The target is Frd2 domain-containing protein.

Target sequence: METGKTYVLDPAAKKRFIADCPDDNSRMVKLMEQHGSSFKVLDMCYIDGDYFVEKVEMKDGTILDSMDDADEYFELAEGEFRHFLEVDEDAPVVDTQTIHVQVNHKNAAEVIALIKATFGI

Starting nanobody, numbered sequentially rather than by an antibody scheme: QVQLQESGGGLVQPGGSLRLSCAASGRTFSSHAMGWFRQAPGKGREFVASISWNGGSTDYTDSVKGRFTISRDNAKNTMYLQMNNLKPEDTATYYCARAERRLQTLTLRTAAHWGQGTQVTVSS

In silico complex, binder last:
């Protein structure tokens, strides 16, 4: 992980990430999902041979850091970095949201409107 | 803020036992290493014992191995030090401490949150 870059928890690694520290990592997964899932790394530190992510900006603009002593406490240790994927902010958003609709001549206009509303097109 | 509060200190005869408790308040007990340090009058603070976030790894200073046992109960946000076969040399103020970062090993360098201390006196 690097300051200034954007990351997301790999959906395939979610269980492994939680297993590294079940109570705290379950909380952080919910916290990330509440704020748009992806985050930009704002601050890192290096202490006693390990890197830590100590401040991030979530997709919705919320700042999470390791200075908060409540439910919004957020910190990633270097051993946890392997569970995250770098997101290219200039590439098209990889959206895992899927809708399943049956389309025919009777509903095609409504389905087009639904697609536009669902994906913000 | 994380707050740490020790209890269970007191006066005990040589060969006796005490159990120290450290109650943690705040957001994250179960992701941080915890431990015990002690300071005798006129001496620096020294490491006694540490326990990893999940209790899977423990470490002790040589002079307490086999006599002291560190444990934690993450459901109660509490860490313990069982001290058996106490000696006059164990007389000190005992401090609980938490590592600064998640999943970090606790050392004197990485300890960032400290309790107020509890006195243990071993005397005839």

All structures and binding effects here come from computed predictions, not measurements.

## Mutant 1: p.His32Gln

The nanobody's His32, in CDR1, only grazes target Tyr73. Is p.His32Gln predicted to improve, impair or maintain binding?

It likely impairs binding severely, so the starting design remains the parent sequence. No reliable bound arrangement emerges, a loss that histidine's faint contact does not explain.

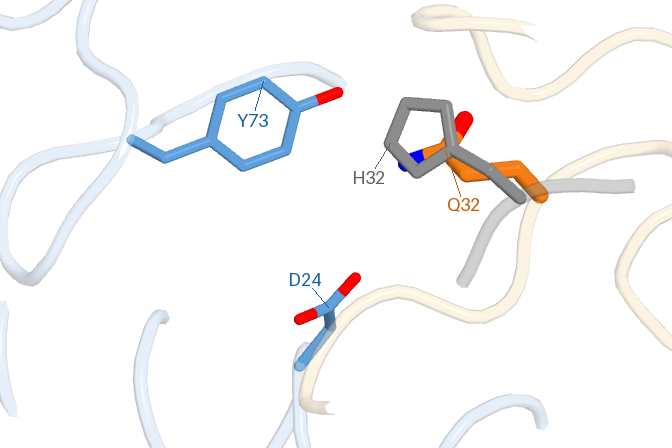
The p.His32Gln swap, with the old side chain gray, the new one orange, and target Asp24 and Tyr73 blue. Only one of the repeated predictions is pictured each time, with dashes for its possible hydrogen bonds; the discussion ignores those that don't recur across predictions.

## Mutant 2: p.Leu103Ala

CDR3's Leu103 rests against target Cys21, Ala77 and Glu80. Does p.Leu103Ala retain, exceed or fall short of the parent sequence's predicted binding?

It falls far short, and the complex cannot be modelled with confidence. Alanine is probably too small to fill the space leucine occupies.

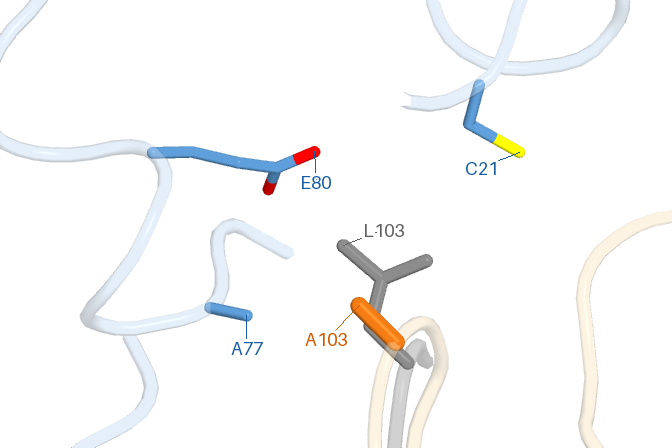
The p.Leu103Ala swap beside target Cys21, Ala77 and Glu80.

## Mutant 3: p.Ser31Tyr

CDR1's Ser31 lies against target Asp24. What does p.Ser31Tyr do to the modelled interaction?

It loosens it. Tyrosine still meets Asp24, but the nanobody shifts, parting its Arg27 from target Ala70 and its Thr28 from target Tyr73. The ring seems too bulky here.

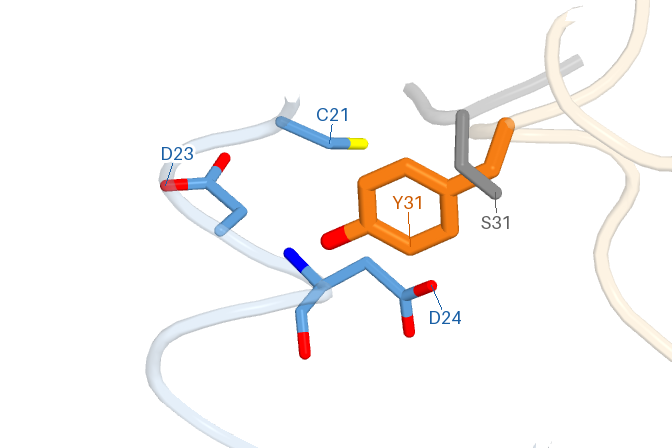
The p.Ser31Tyr swap with target Cys21, Asp23 and Asp24.

## Mutant 4: p.Trp53Met

CDR2's Trp53 contacts target Cys21. Is the p.Trp53Met mutant expected to bind more tightly than the parent sequence?

No, less tightly. Methionine keeps that contact, and nanobody Arg109 gains packing against target Asp48. A flexible chain may cover Cys21 less well than a flat aromatic ring.

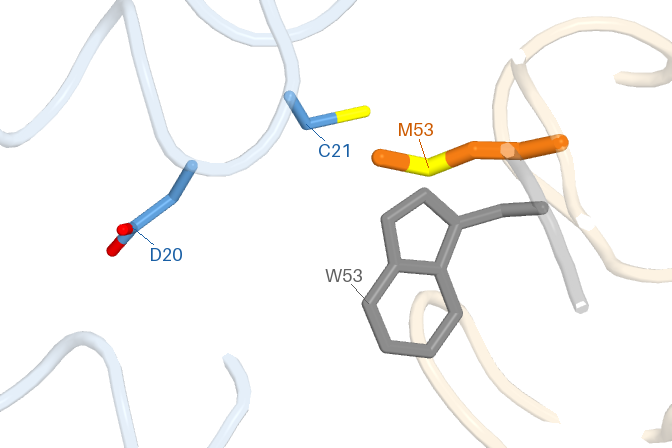
The p.Trp53Met swap near target Asp20 and Cys21.

## Mutant 5: p.Arg102Tyr

CDR3's Arg102 forms salt bridges with target Asp24 and Glu80, hydrogen-bonds to Asn25 and Glu75, and lies against Asp24, Tyr73 and Glu75. Which way does predicted affinity move with p.Arg102Tyr?

Sharply downward, with no dependable placement of the nanobody. A neutral ring presumably cannot replace arginine's charge and hydrogen bonds in this acidic site.

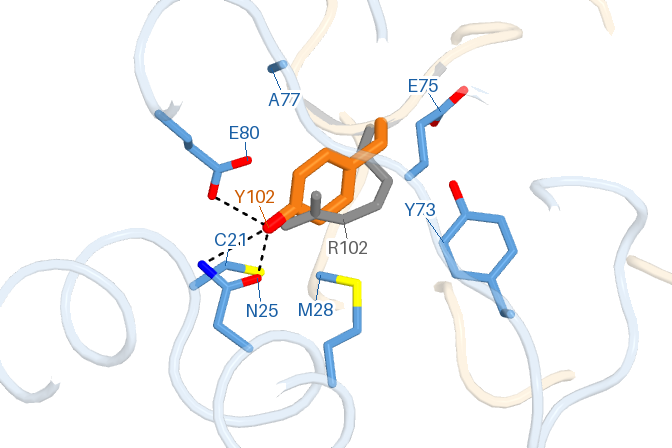
The p.Arg102Tyr swap among target residues including Asn25, Tyr73, Glu75 and Glu80.

## Mutant 6: p.Trp53Phe

Nanobody Trp53 leans on target Cys21. Should p.Trp53Phe improve, impair or maintain computed binding?

It likely improves binding, and this mutant becomes the parent sequence. Phenylalanine touches target Asp20 as well as Cys21. Its smaller ring may sit more comfortably while preserving an aromatic face.

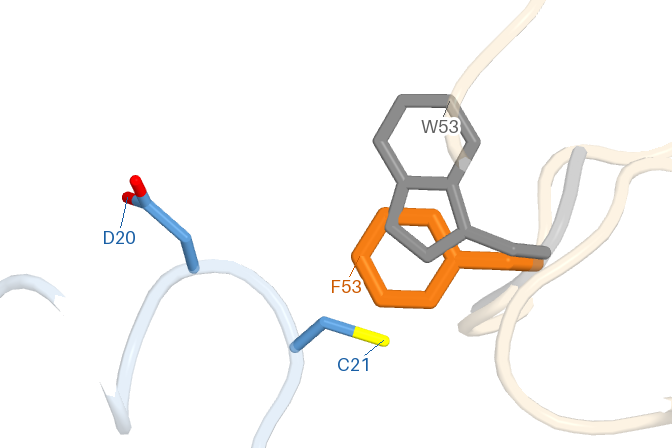
The p.Trp53Phe swap beside target Asp20 and Cys21.

## Mutant 7: p.Gln104Glu

CDR3's Gln104 only brushes target Ile47, Asp48 and Phe52. Does p.Gln104Glu match, exceed or fall short of the parent sequence's modelled binding?

It falls short. Glutamate skims Ile47 and Phe52 and no longer reaches Asp48. A negative charge probably sits poorly beside an aspartate and hydrophobic side chains.

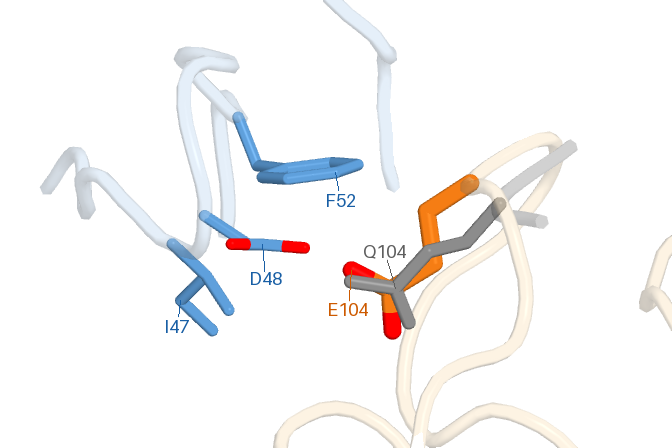
The p.Gln104Glu swap with target Ile47, Asp48 and Phe52.

## Mutant 8: p.Gln104Trp

Nanobody Gln104 has little contact with target Ile47, Asp48 and Phe52. What does p.Gln104Trp do to the predicted interaction?

It loosens it greatly, although tryptophan presses against those residues and hydrogen-bonds to target Asp50, and CDR1 gains contacts. Nanobody Arg101 loses its packing against target Glu75, as does Leu103 against target Ala77, suggesting that the large ring unsettles its CDR3 neighbours.

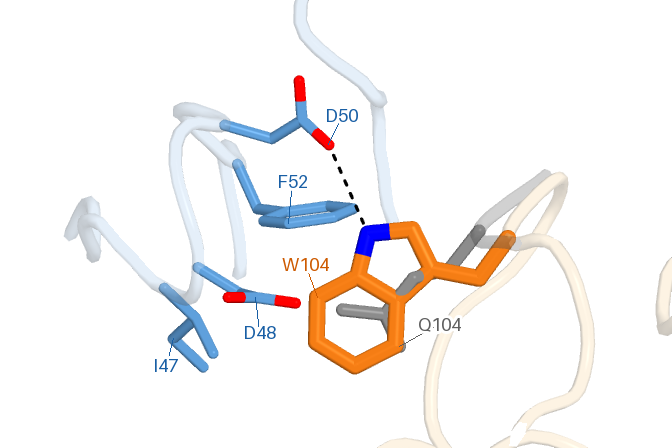
The p.Gln104Trp swap near target Ile47, Asp48, Asp50 and Phe52.

## Mutant 9: p.Ser31Thr

Nanobody Ser31 touches target Asp24. Is the p.Ser31Thr mutant predicted to bind more tightly than the parent sequence?

No, less tightly. Threonine keeps Asp24 and adds target Cys21, so the contacts do not explain the decline. Taken with tyrosine's result, it suggests little room for anything larger than serine.

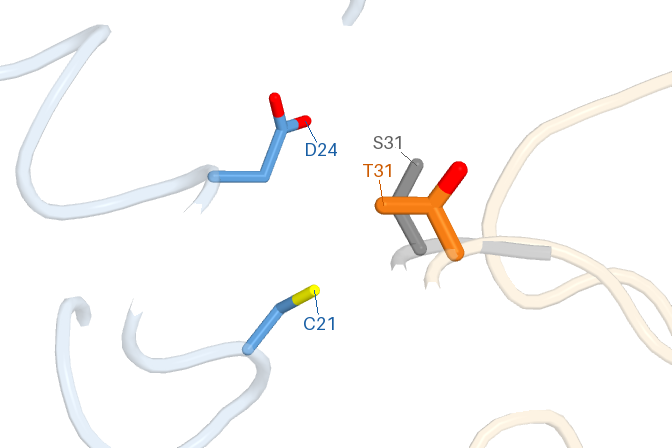
The p.Ser31Thr swap beside target Cys21 and Asp24.

## Mutant 10: p.Gln104Met

Nanobody Gln104 scarcely reaches target Ile47, Asp48 and Phe52. In which direction does computed affinity move with p.Gln104Met?

Upward, and the swap joins Phe53 in the parent sequence. Methionine settles against Ile47 and Phe52, plausibly because it is nonpolar and pliable, without tryptophan's bulk. Nanobody Arg27 also no longer sits close to the target's like-charged Arg27, which may help.

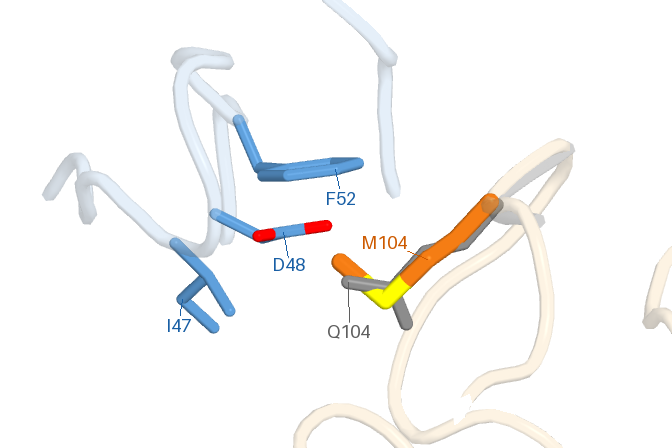
The p.Gln104Met swap with target Ile47, Asp48 and Phe52.

## Mutant 11: p.Arg101Tyr

CDR3's Arg101 forms salt bridges with target Glu54 and Glu75, hydrogen-bonds to Ser66, and lies along Ile47, Phe52 and Glu75. Is p.Arg101Tyr expected to improve, impair or maintain binding?

It likely improves binding, and the swap enters the parent sequence. Tyrosine gives up the salt bridges and the Ser66 bond, but keeps the packing, adds target Cys45 and hydrogen-bonds to Glu54. A ring with a polar tip seems to suit this partly hydrophobic patch. Meanwhile, nanobody Arg27 returns to the side of target Arg27 and gains a backbone hydrogen bond with target Asp69.

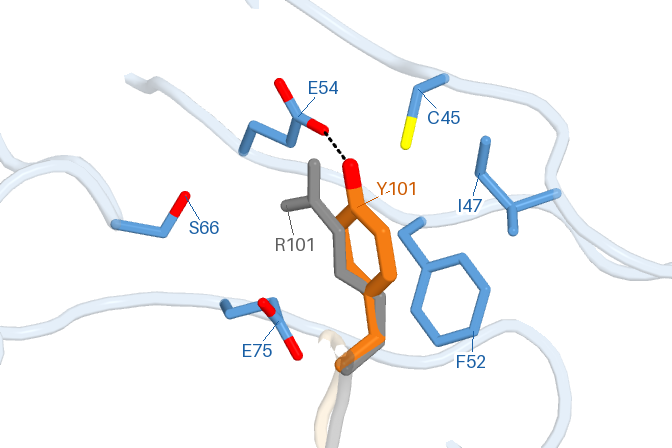
The p.Arg101Tyr swap among target Cys45, Ile47, Phe52, Glu54, Ser66 and Glu75.

## Mutant 12: p.Phe53Trp

Nanobody Phe53 now rests on target Cys21 alone. Does the reversal p.Phe53Trp retain, exceed or fall short of the parent sequence's predicted binding?

It falls short, even though tryptophan spreads across target Asp20, Cys21 and Pro22, and nanobody Arg27 adds packing against target Asp71. The contacts offer no explanation, but the preference for the smaller ring holds in this background too.

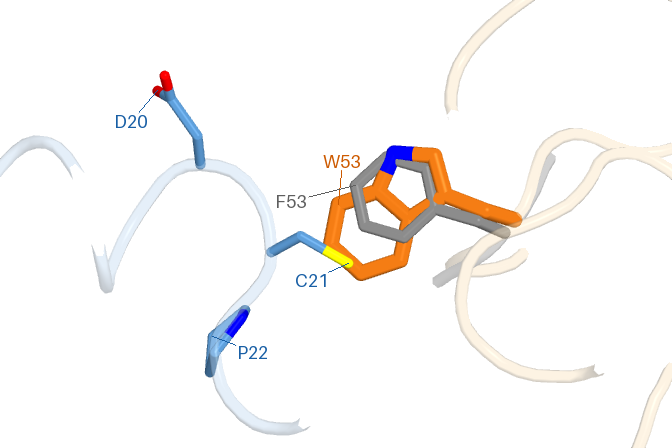
The p.Phe53Trp swap near target Asp20, Cys21 and Pro22.

## Mutant 13: p.Leu103Phe

Nanobody Leu103 nestles among target Cys21, Ala77 and Glu80. What does p.Leu103Phe do to the computed interaction?

It loosens it. Phenylalanine meets the same residues, while nanobody Thr110 loses touch with target Asp48 and nanobody Arg27 gains packing against target Asp71. The rigid ring may fit less neatly and nudge CDR3.

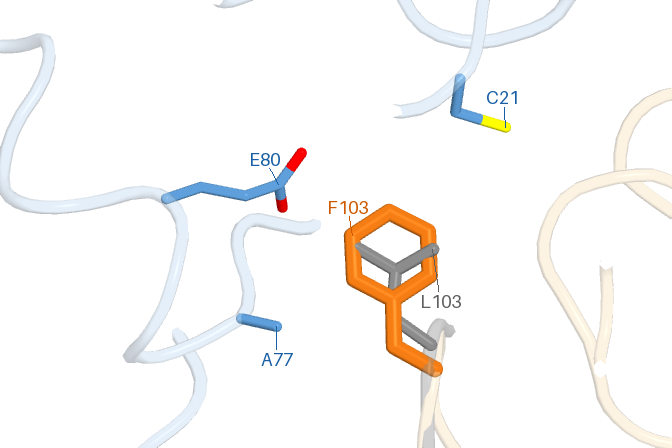
The p.Leu103Phe swap beside target Cys21, Ala77 and Glu80.

## Mutant 14: p.Arg102Lys

Nanobody Arg102 pairs its charge with target Asp24 and Glu80, hydrogen-bonds to Asn25 and Glu75, and rests against Tyr73 and Glu75. Is the p.Arg102Lys mutant expected to bind more tightly than the parent sequence?

No, far less tightly. Lysine keeps the salt bridges and hydrogen bonds but trades packing against Tyr73 for Glu80. Elsewhere, nanobody Val2, Arg27 and Thr28 lose contacts, though Arg27 and His32 make new ones. Charge alone appears insufficient, and arginine's broad, flat guanidinium group probably matters.

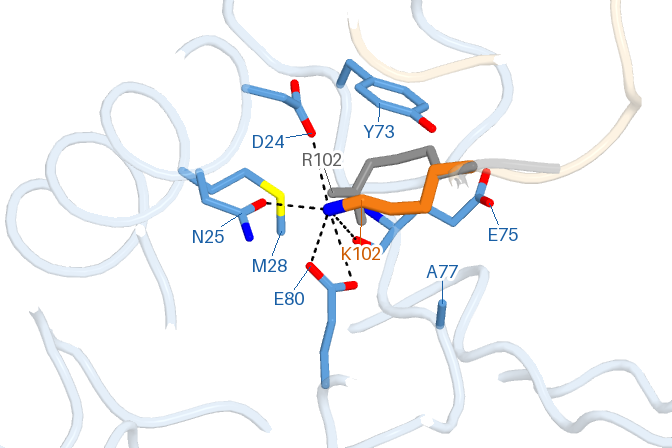
The p.Arg102Lys swap among target residues including Asp24, Asn25, Tyr73, Glu75 and Glu80.

## Mutant 15: p.Leu103Trp

Nanobody Leu103 contacts target Cys21, Ala77 and Glu80. Which way does modelled affinity move with p.Leu103Trp?

Steeply downward, and no trustworthy complex is predicted. Tryptophan probably overfills a site that alanine underfills and phenylalanine already strains.

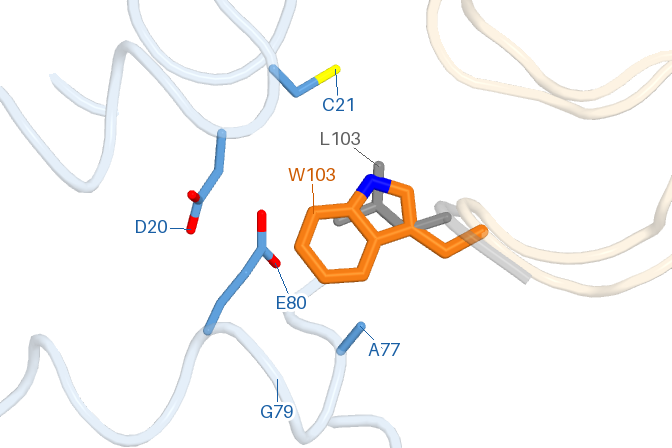
The p.Leu103Trp swap with target Asp20, Cys21, Ala77, Gly79 and Glu80.

## What the predictions favor

The best design carries p.Trp53Phe, p.Arg101Tyr and p.Gln104Met. Its predicted binding is far better than the starting nanobody's, and its interface is modelled with confidence.

Final sequence: QVQLQESGGGLVQPGGSLRLSCAASGRTFSSHAMGWFRQAPGKGREFVASISFNGGSTDYTDSVKGRFTISRDNAKNTMYLQMNNLKPEDTATYYCARAEYRLMTLTLRTAAHWGQGTQVTVSS

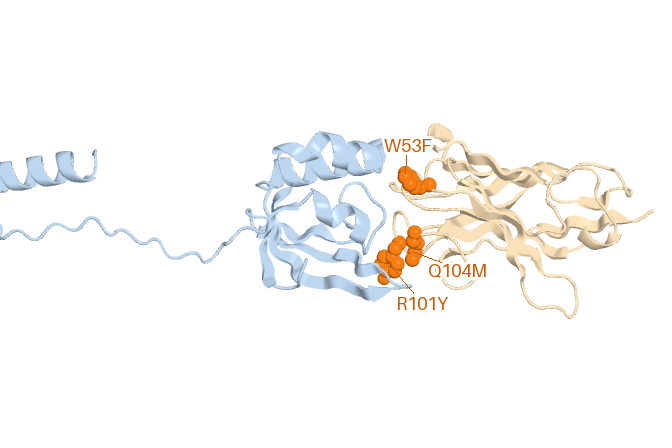
The whole final complex, with the target pale blue, the nanobody pale orange, and the side chains changed from the start as orange spheres.

The predictions favor an interface carried by the nanobody's CDR3. Position 102 calls for arginine, set among target Asp24, Asn25, Tyr73, Glu75 and Glu80. Position 103 needs a medium-sized aliphatic side chain, leucine, against target Cys21 and Ala77. By target Ile47 and Phe52, hydrophobic packing is preferred, with tyrosine at 101, whose hydroxyl can reach target Glu54, and flexible methionine at 104. In support, the models favor a compact aromatic ring at 53, a small serine at 31 and histidine kept at 32.

They disfavor replacing nanobody Arg102, even with lysine, shrinking or enlarging Leu103, adding bulk at 31, and placing an acid or tryptophan at 104. Extra contacts alone are a poor guide, since larger side chains at 31, 53 and 104 can touch more of the target while lowering predicted binding.